# Designing a minibinder for a VRR-NUC domain

The surface to be covered lies on a VRR-NUC domain-containing protein from Alphaproteobacteria, where an exposed strand runs beside a patch of helices. A 94-residue minibinder pairs its first strand with that strand and rests its first and third helices alongside.

Target: MLKLRPELAASTAARKARSKGSPEDRLHRAVASYLSLALHDDECLWWHCPNGEYRSPKTAAKLKAFGVRPGVPDICLILPGGTAGFIELKAEKGVLSPTQKAFSLRSNSIGAKWAVCRSLEEVAITLNNWGVPLHATLFNNQICKRLA

Starting binder: EEEDGEPEMILTLNFPRATRRNRPAAARAIRPSLRALRRIARFERRRGRGPRRTRRAVRAAIRLLESGVEPPPRLEVPLFGYSEEDVEEAITPD

All structures and binding changes here are computed, and none is confirmed by measurement. Each variant alters the best design so far and is compared with it. Substitutions carry forward only when predicted binding improves.

## P7I/E88H

Problem: How would you sum up the effect of P7I/E88H on binding?

Solution: A predicted decline. The binder's Pro7 grazes the target's Asn141, while Ile7 makes no lasting contact. His88 sits against the target's Ala30 and Leu120 just as Glu88 does, so the contacts explain little.

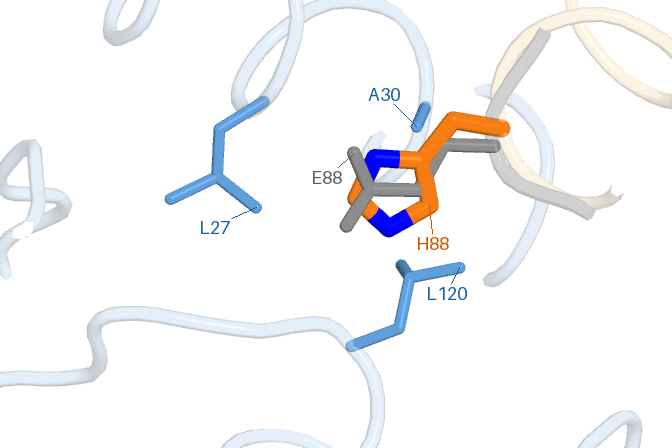
E88H near the target's Leu27, Ala30 and Leu120, with the old side chain gray, the new one orange and target residues blue. Dashes in these pictures mark polar contacts in a single prediction; the text goes by what most predictions agree on, which may be fewer bonds.

## I10K/P93D

Problem: Should I10K/P93D be avoided?

Solution: Not necessarily; it is predicted to be about neutral. Lys10, in the binder's first strand, loses Ile10's backbone hydrogen bond to the target's Phe139 and its packing on Asn141. In possible compensation, Asp93 gains a backbone hydrogen bond to the target's Ser33, and the binder's Pro16 meets the target's His40.

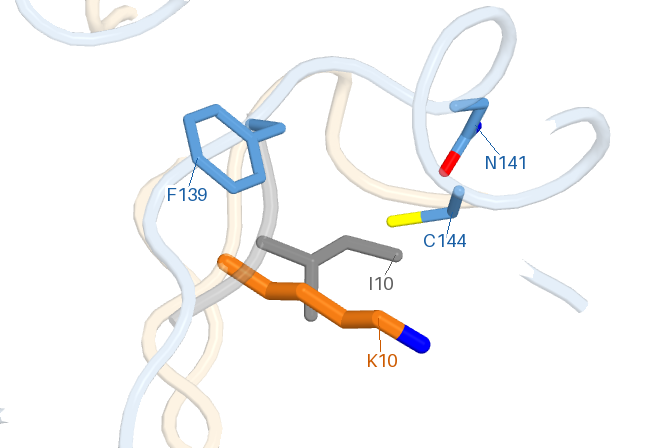
I10K near the target's Phe139, Asn141 and Cys144.

## L13M/I91L

Problem: Does the L13M/I91L variant hold the target more tightly?

Solution: Seemingly not; its predicted grip loosens greatly. Beforehand, the binder's Leu13 touches the target's Leu37, and Ile91 in the third helix lies against the target's Ser33 and Tyr34. The variant has no reliable placement. Both substitutions stay hydrophobic, so shape may matter at one or both sites.

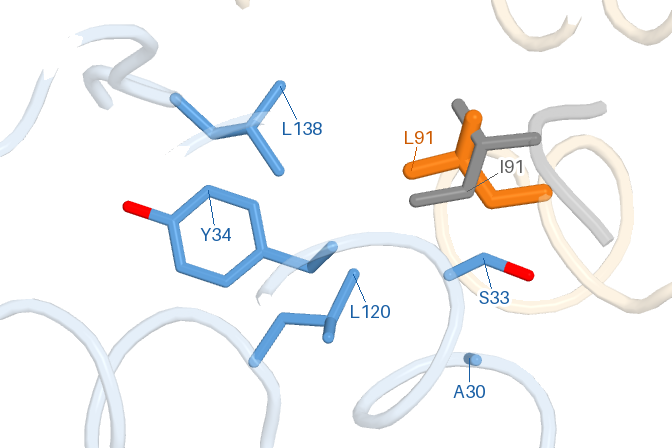
I91L near the target's Ser33, Tyr34, Leu120 and Leu138.

## N14D/E88M

Problem: What is the binding consequence of N14D/E88M?

Solution: A large predicted decline. The binder's Asn14 hydrogen-bonds to the backbone of the target's Leu134 and His135, and Glu88 rests on Ala30 and Leu120. Afterward, no dependable pose emerges. Aspartate lacks asparagine's side-chain hydrogen-bond donor, a plausible cause, though Met88 may contribute.

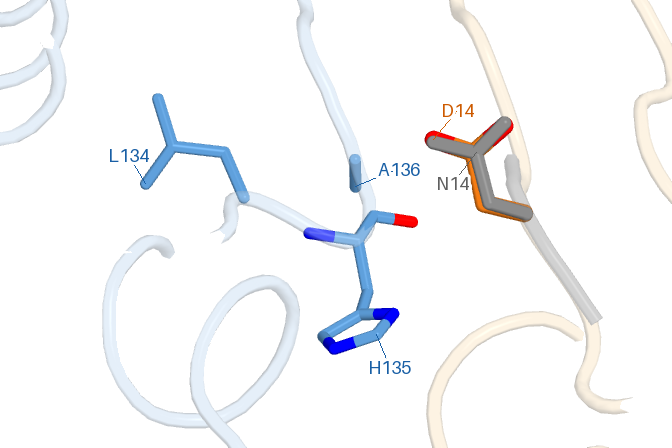
N14D near the target's Leu134, His135 and Ala136, with the variant laid onto the earlier design's pose.

## E8M/L11H

Problem: Is E8M/L11H a pair to avoid?

Solution: Not necessarily; predicted binding stays about level. Yet the binder's strand loses Glu8's backbone bond to the target's Asn141 and Leu11's packing on Leu138. The binder adopts a different pose, so the tie does not show that these contacts are dispensable.

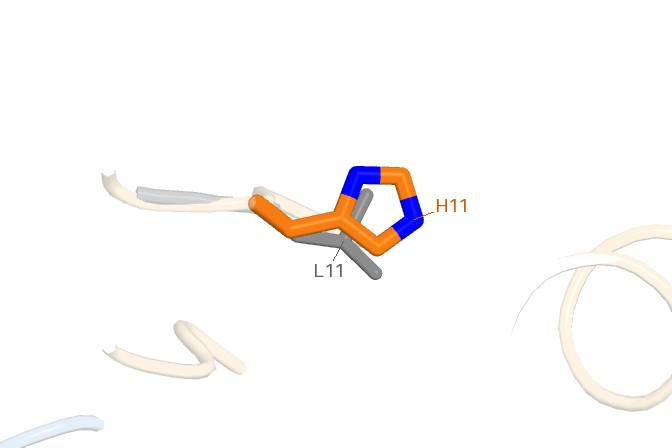
L11H, with the old binder laid onto the new pose and no target residue close enough to draw.

## T12S/P32F

Problem: Does T12S/P32F tighten the binder's hold?

Solution: Seemingly not; the modelled grip loosens. Ser12 keeps Thr12's backbone bond to the target's Thr137 but lacks the beta-branching that favors strands. In the first helix, Pro32 touches the target's Leu37, whereas bulky Phe32 reaches His40. Either substitution could be responsible.

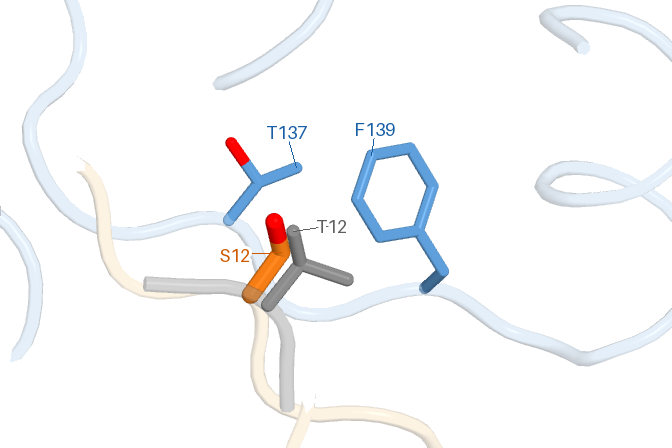
T12S near the target's Thr137 and Phe139.

## M9Y/I10V

Problem: In brief, what does M9Y/I10V do to binding?

Solution: A predicted improvement, and both substitutions carry forward. Tyr9 keeps Met9's contacts with the target's Phe139 and Asn140, though not Leu138. Val10 retains the backbone bond to Phe139 but leaves Asn141. Elsewhere, the binder's Glu85 gains a salt bridge to the target's Arg26, and its Glu84 no longer crowds the like-charged target residue Glu121. Tyrosine and valine both suit strands, and the gain may reflect better seating overall.

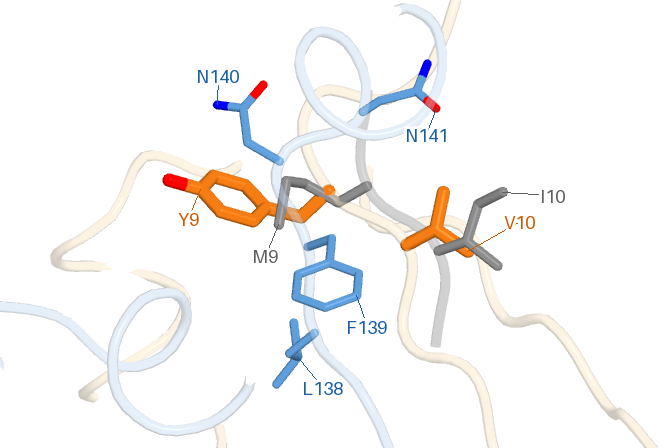
M9Y and I10V near the target's Leu138, Phe139, Asn140 and Asn141.

## R28Q/A36L

Problem: Should a designer steer clear of R28Q/A36L?

Solution: Yes, predicted binding drops steeply. In the first helix, Gln28 loses Arg28's salt bridge to the target's Asp42. Leu36 touches the target's Leu37 as Ala36 does, but the binder's Leu13 loses that contact, perhaps through crowding. The binder's Glu84 also returns near the target's Glu121.

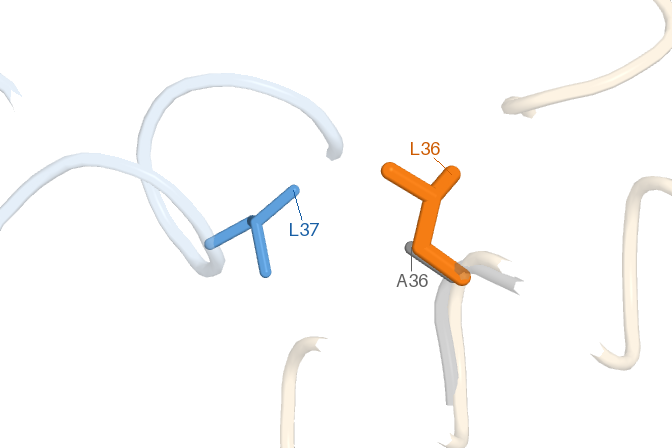
A36L beside the target's Leu37.

## R28I/A29I

Problem: Does the R28I/A29I variant grip more firmly?

Solution: Seemingly not; its predicted hold is far weaker. Beforehand, the binder's Arg28 pairs with the target's Asp42, and Ala29 brushes His40. The variant cannot be placed with confidence. The isoleucines remove a charge and add bulk, which may suit this polar target loop poorly.

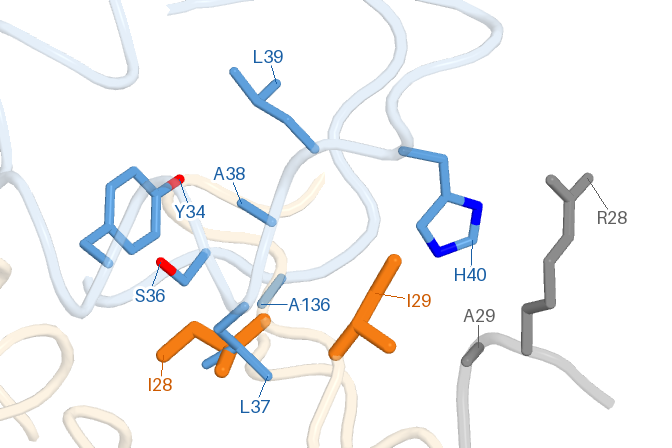
R28I and A29I near the target's Leu37, Ala38, Leu39 and His40, with the variant laid onto the earlier design's pose.

## P32V/V87A

Problem: How would you describe the binding effect of P32V/V87A?

Solution: A predicted improvement, and both substitutions are kept. Val32 and Ala87 only skim the target's Leu37 and Leu138, respectively, where their predecessors pack. The binder's Arg39 gains a hydrogen bond to the target's Ser33. Removing a helix proline or trimming position 87 may let the helices settle. The binder's Arg28 loses its salt bridge to Asp42, so that bridge appears nonessential.

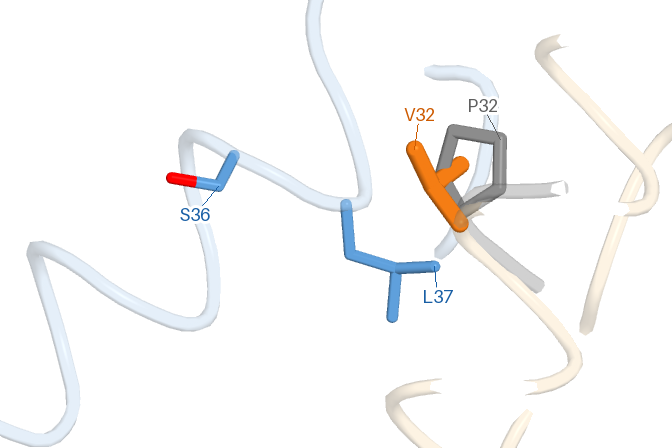
P32V near the target's Ser36 and Leu37.

## E6Y/V10F

Problem: Is E6Y/V10F best avoided?

Solution: Yes, computed binding falls sharply. Tyr6 loses Glu6's hydrogen bond to the target's Asn141. Phe10 keeps the backbone bond to Phe139 and adds packing on Asn141, but the pose shifts. The binder's Tyr9 loses a contact it has since made with the target's Leu138, and Arg39 loses its bond to the target's Ser33. A ring at position 10 may be too bulky.

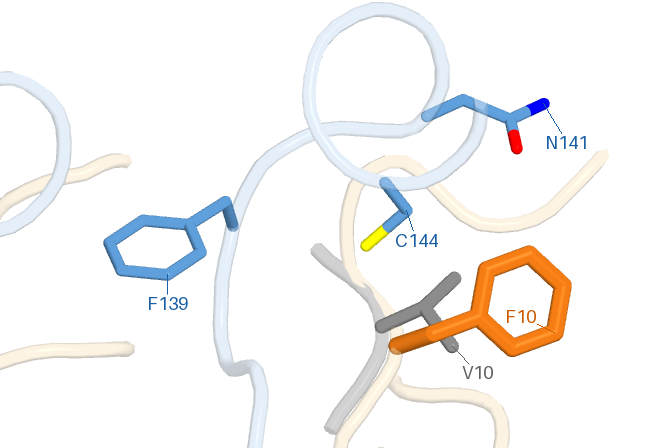
V10F near the target's Phe139, Asn141 and Cys144.

## L11I/T12L

Problem: Does L11I/T12L give a tighter hold?

Solution: Seemingly not; the predicted grip slackens greatly. Ile11 only grazes the target's Leu138, where Leu11 packs. Leu12 keeps the backbone bond to Thr137 and reaches Phe139, but the binder's Leu13 and Asn14 lose their packing on the target's Leu37 and His135. The strand may sit less well despite its new contacts.

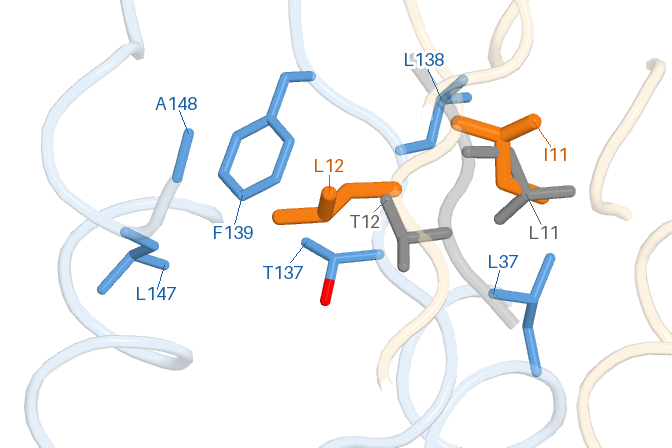
L11I and T12L near the target's Leu37, Thr137, Leu138 and Phe139.

## E8F/A25R

Problem: What is the verdict on binding for E8F/A25R?

Solution: A predicted improvement, and both substitutions carry forward. Phe8 keeps Glu8's backbone bond to the target's Asn141 and adds packing there, though the binder's Glu6 and Pro7 lose their bonds to it. In the first helix, Ala25 makes no lasting contact, while the longer, positive Arg25 lies against the target's His40 and forms a salt bridge with Glu43. Either substitution may supply the gain.

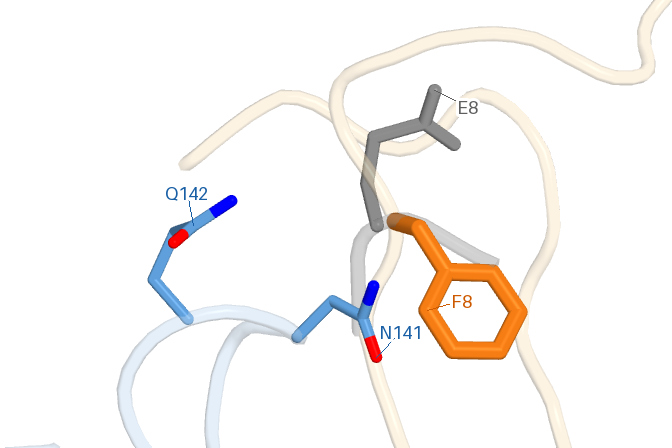
E8F near the target's Asn141 and Gln142.

## S33N/E85D

Problem: Should S33N/E85D be avoided?

Solution: Yes, predicted binding drops heavily. The binder's Ser33 hydrogen-bonds to the target's His135, while the larger Asn33 bonds to that residue's backbone and presses against it. The pose shifts, and the binder's Arg25 loses its packing on the target's His40 and Glu43. Asp85, like Glu85 by now, merely brushes the target's Arg26, so crowding at position 33 seems the likelier cause.

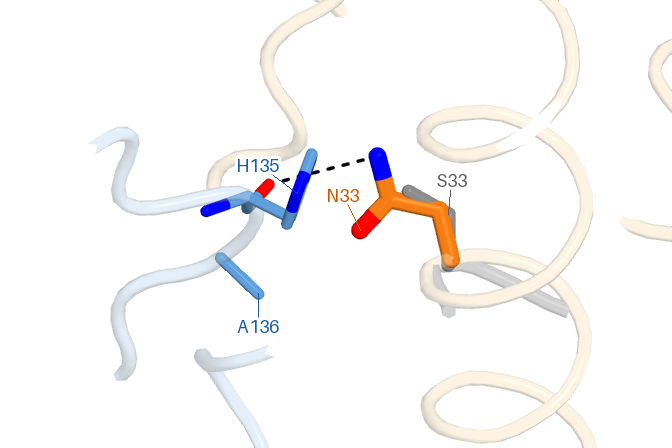
S33N near the target's His135 and Ala136, with the old binder laid onto the new pose.

## L79I/I91M

Problem: Does the L79I/I91M variant hold on more tightly?

Solution: Seemingly not; its modelled grip is far looser, and no trustworthy pose results. Beforehand, Leu79 in the binder's second strand grazes the target's Leu138, while Ile91 nestles among Tyr34, Leu120 and Leu138. As with Leu91, the result suggests that isoleucine's shape matters, but neither variant isolates it.

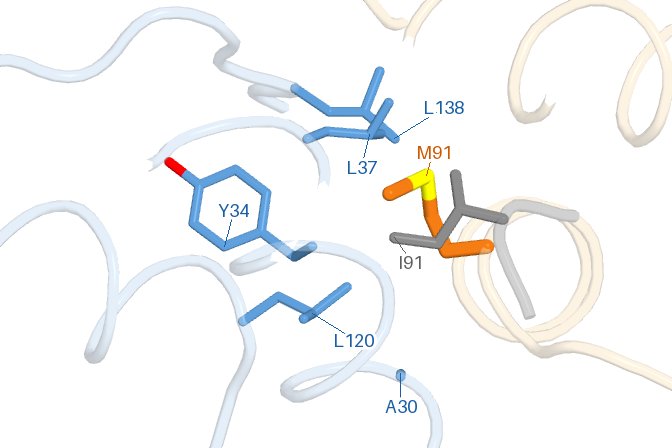
I91M near the target's Tyr34, Leu37, Leu120 and Leu138.

## What the target wants

The best design carries E8F/M9Y/I10V/A25R/P32V/V87A and is predicted to bind far better than the start, with a confidently modelled interface.

Final binder: EEEDGEPFYVLTLNFPRATRRNRPRAARAIRVSLRALRRIARFERRRGRGPRRTRRAVRAAIRLLESGVEPPPRLEVPLFGYSEEDAEEAITPD

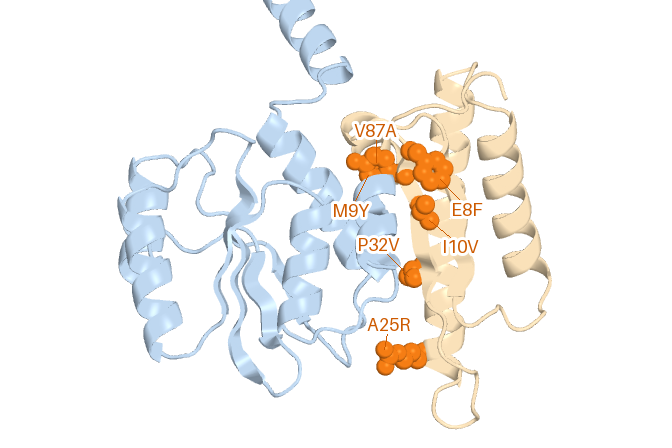
The final complex, with the target pale blue, the binder pale orange and side chains that differ from the start as orange spheres.

The predictions favor a binder strand, positions 8 to 14, paired with the target's backbone from His135 to Asn141. It does well with aromatics at 8 and 9, compact valine at 10, leucine at 11 against the target's Leu138, threonine at 12 and a hydrogen-bond donor at 14.

In the binder's first helix, they favor arginine at 25 facing the target's Glu43, with modest side chains at 29, 32, 33 and 36 near the target's His135 and Leu37. In the third helix, they favor alanine at 87, glutamate at 88 and isoleucine at 91 over the target's hydrophobic patch.

The predictions argue against extra bulk at binder positions 10, 29, 32, 33 and 36, aspartate at 14, and replacing Thr12, Arg28 or Ile91. Because all substitutions come in pairs, each single-position preference remains an inference.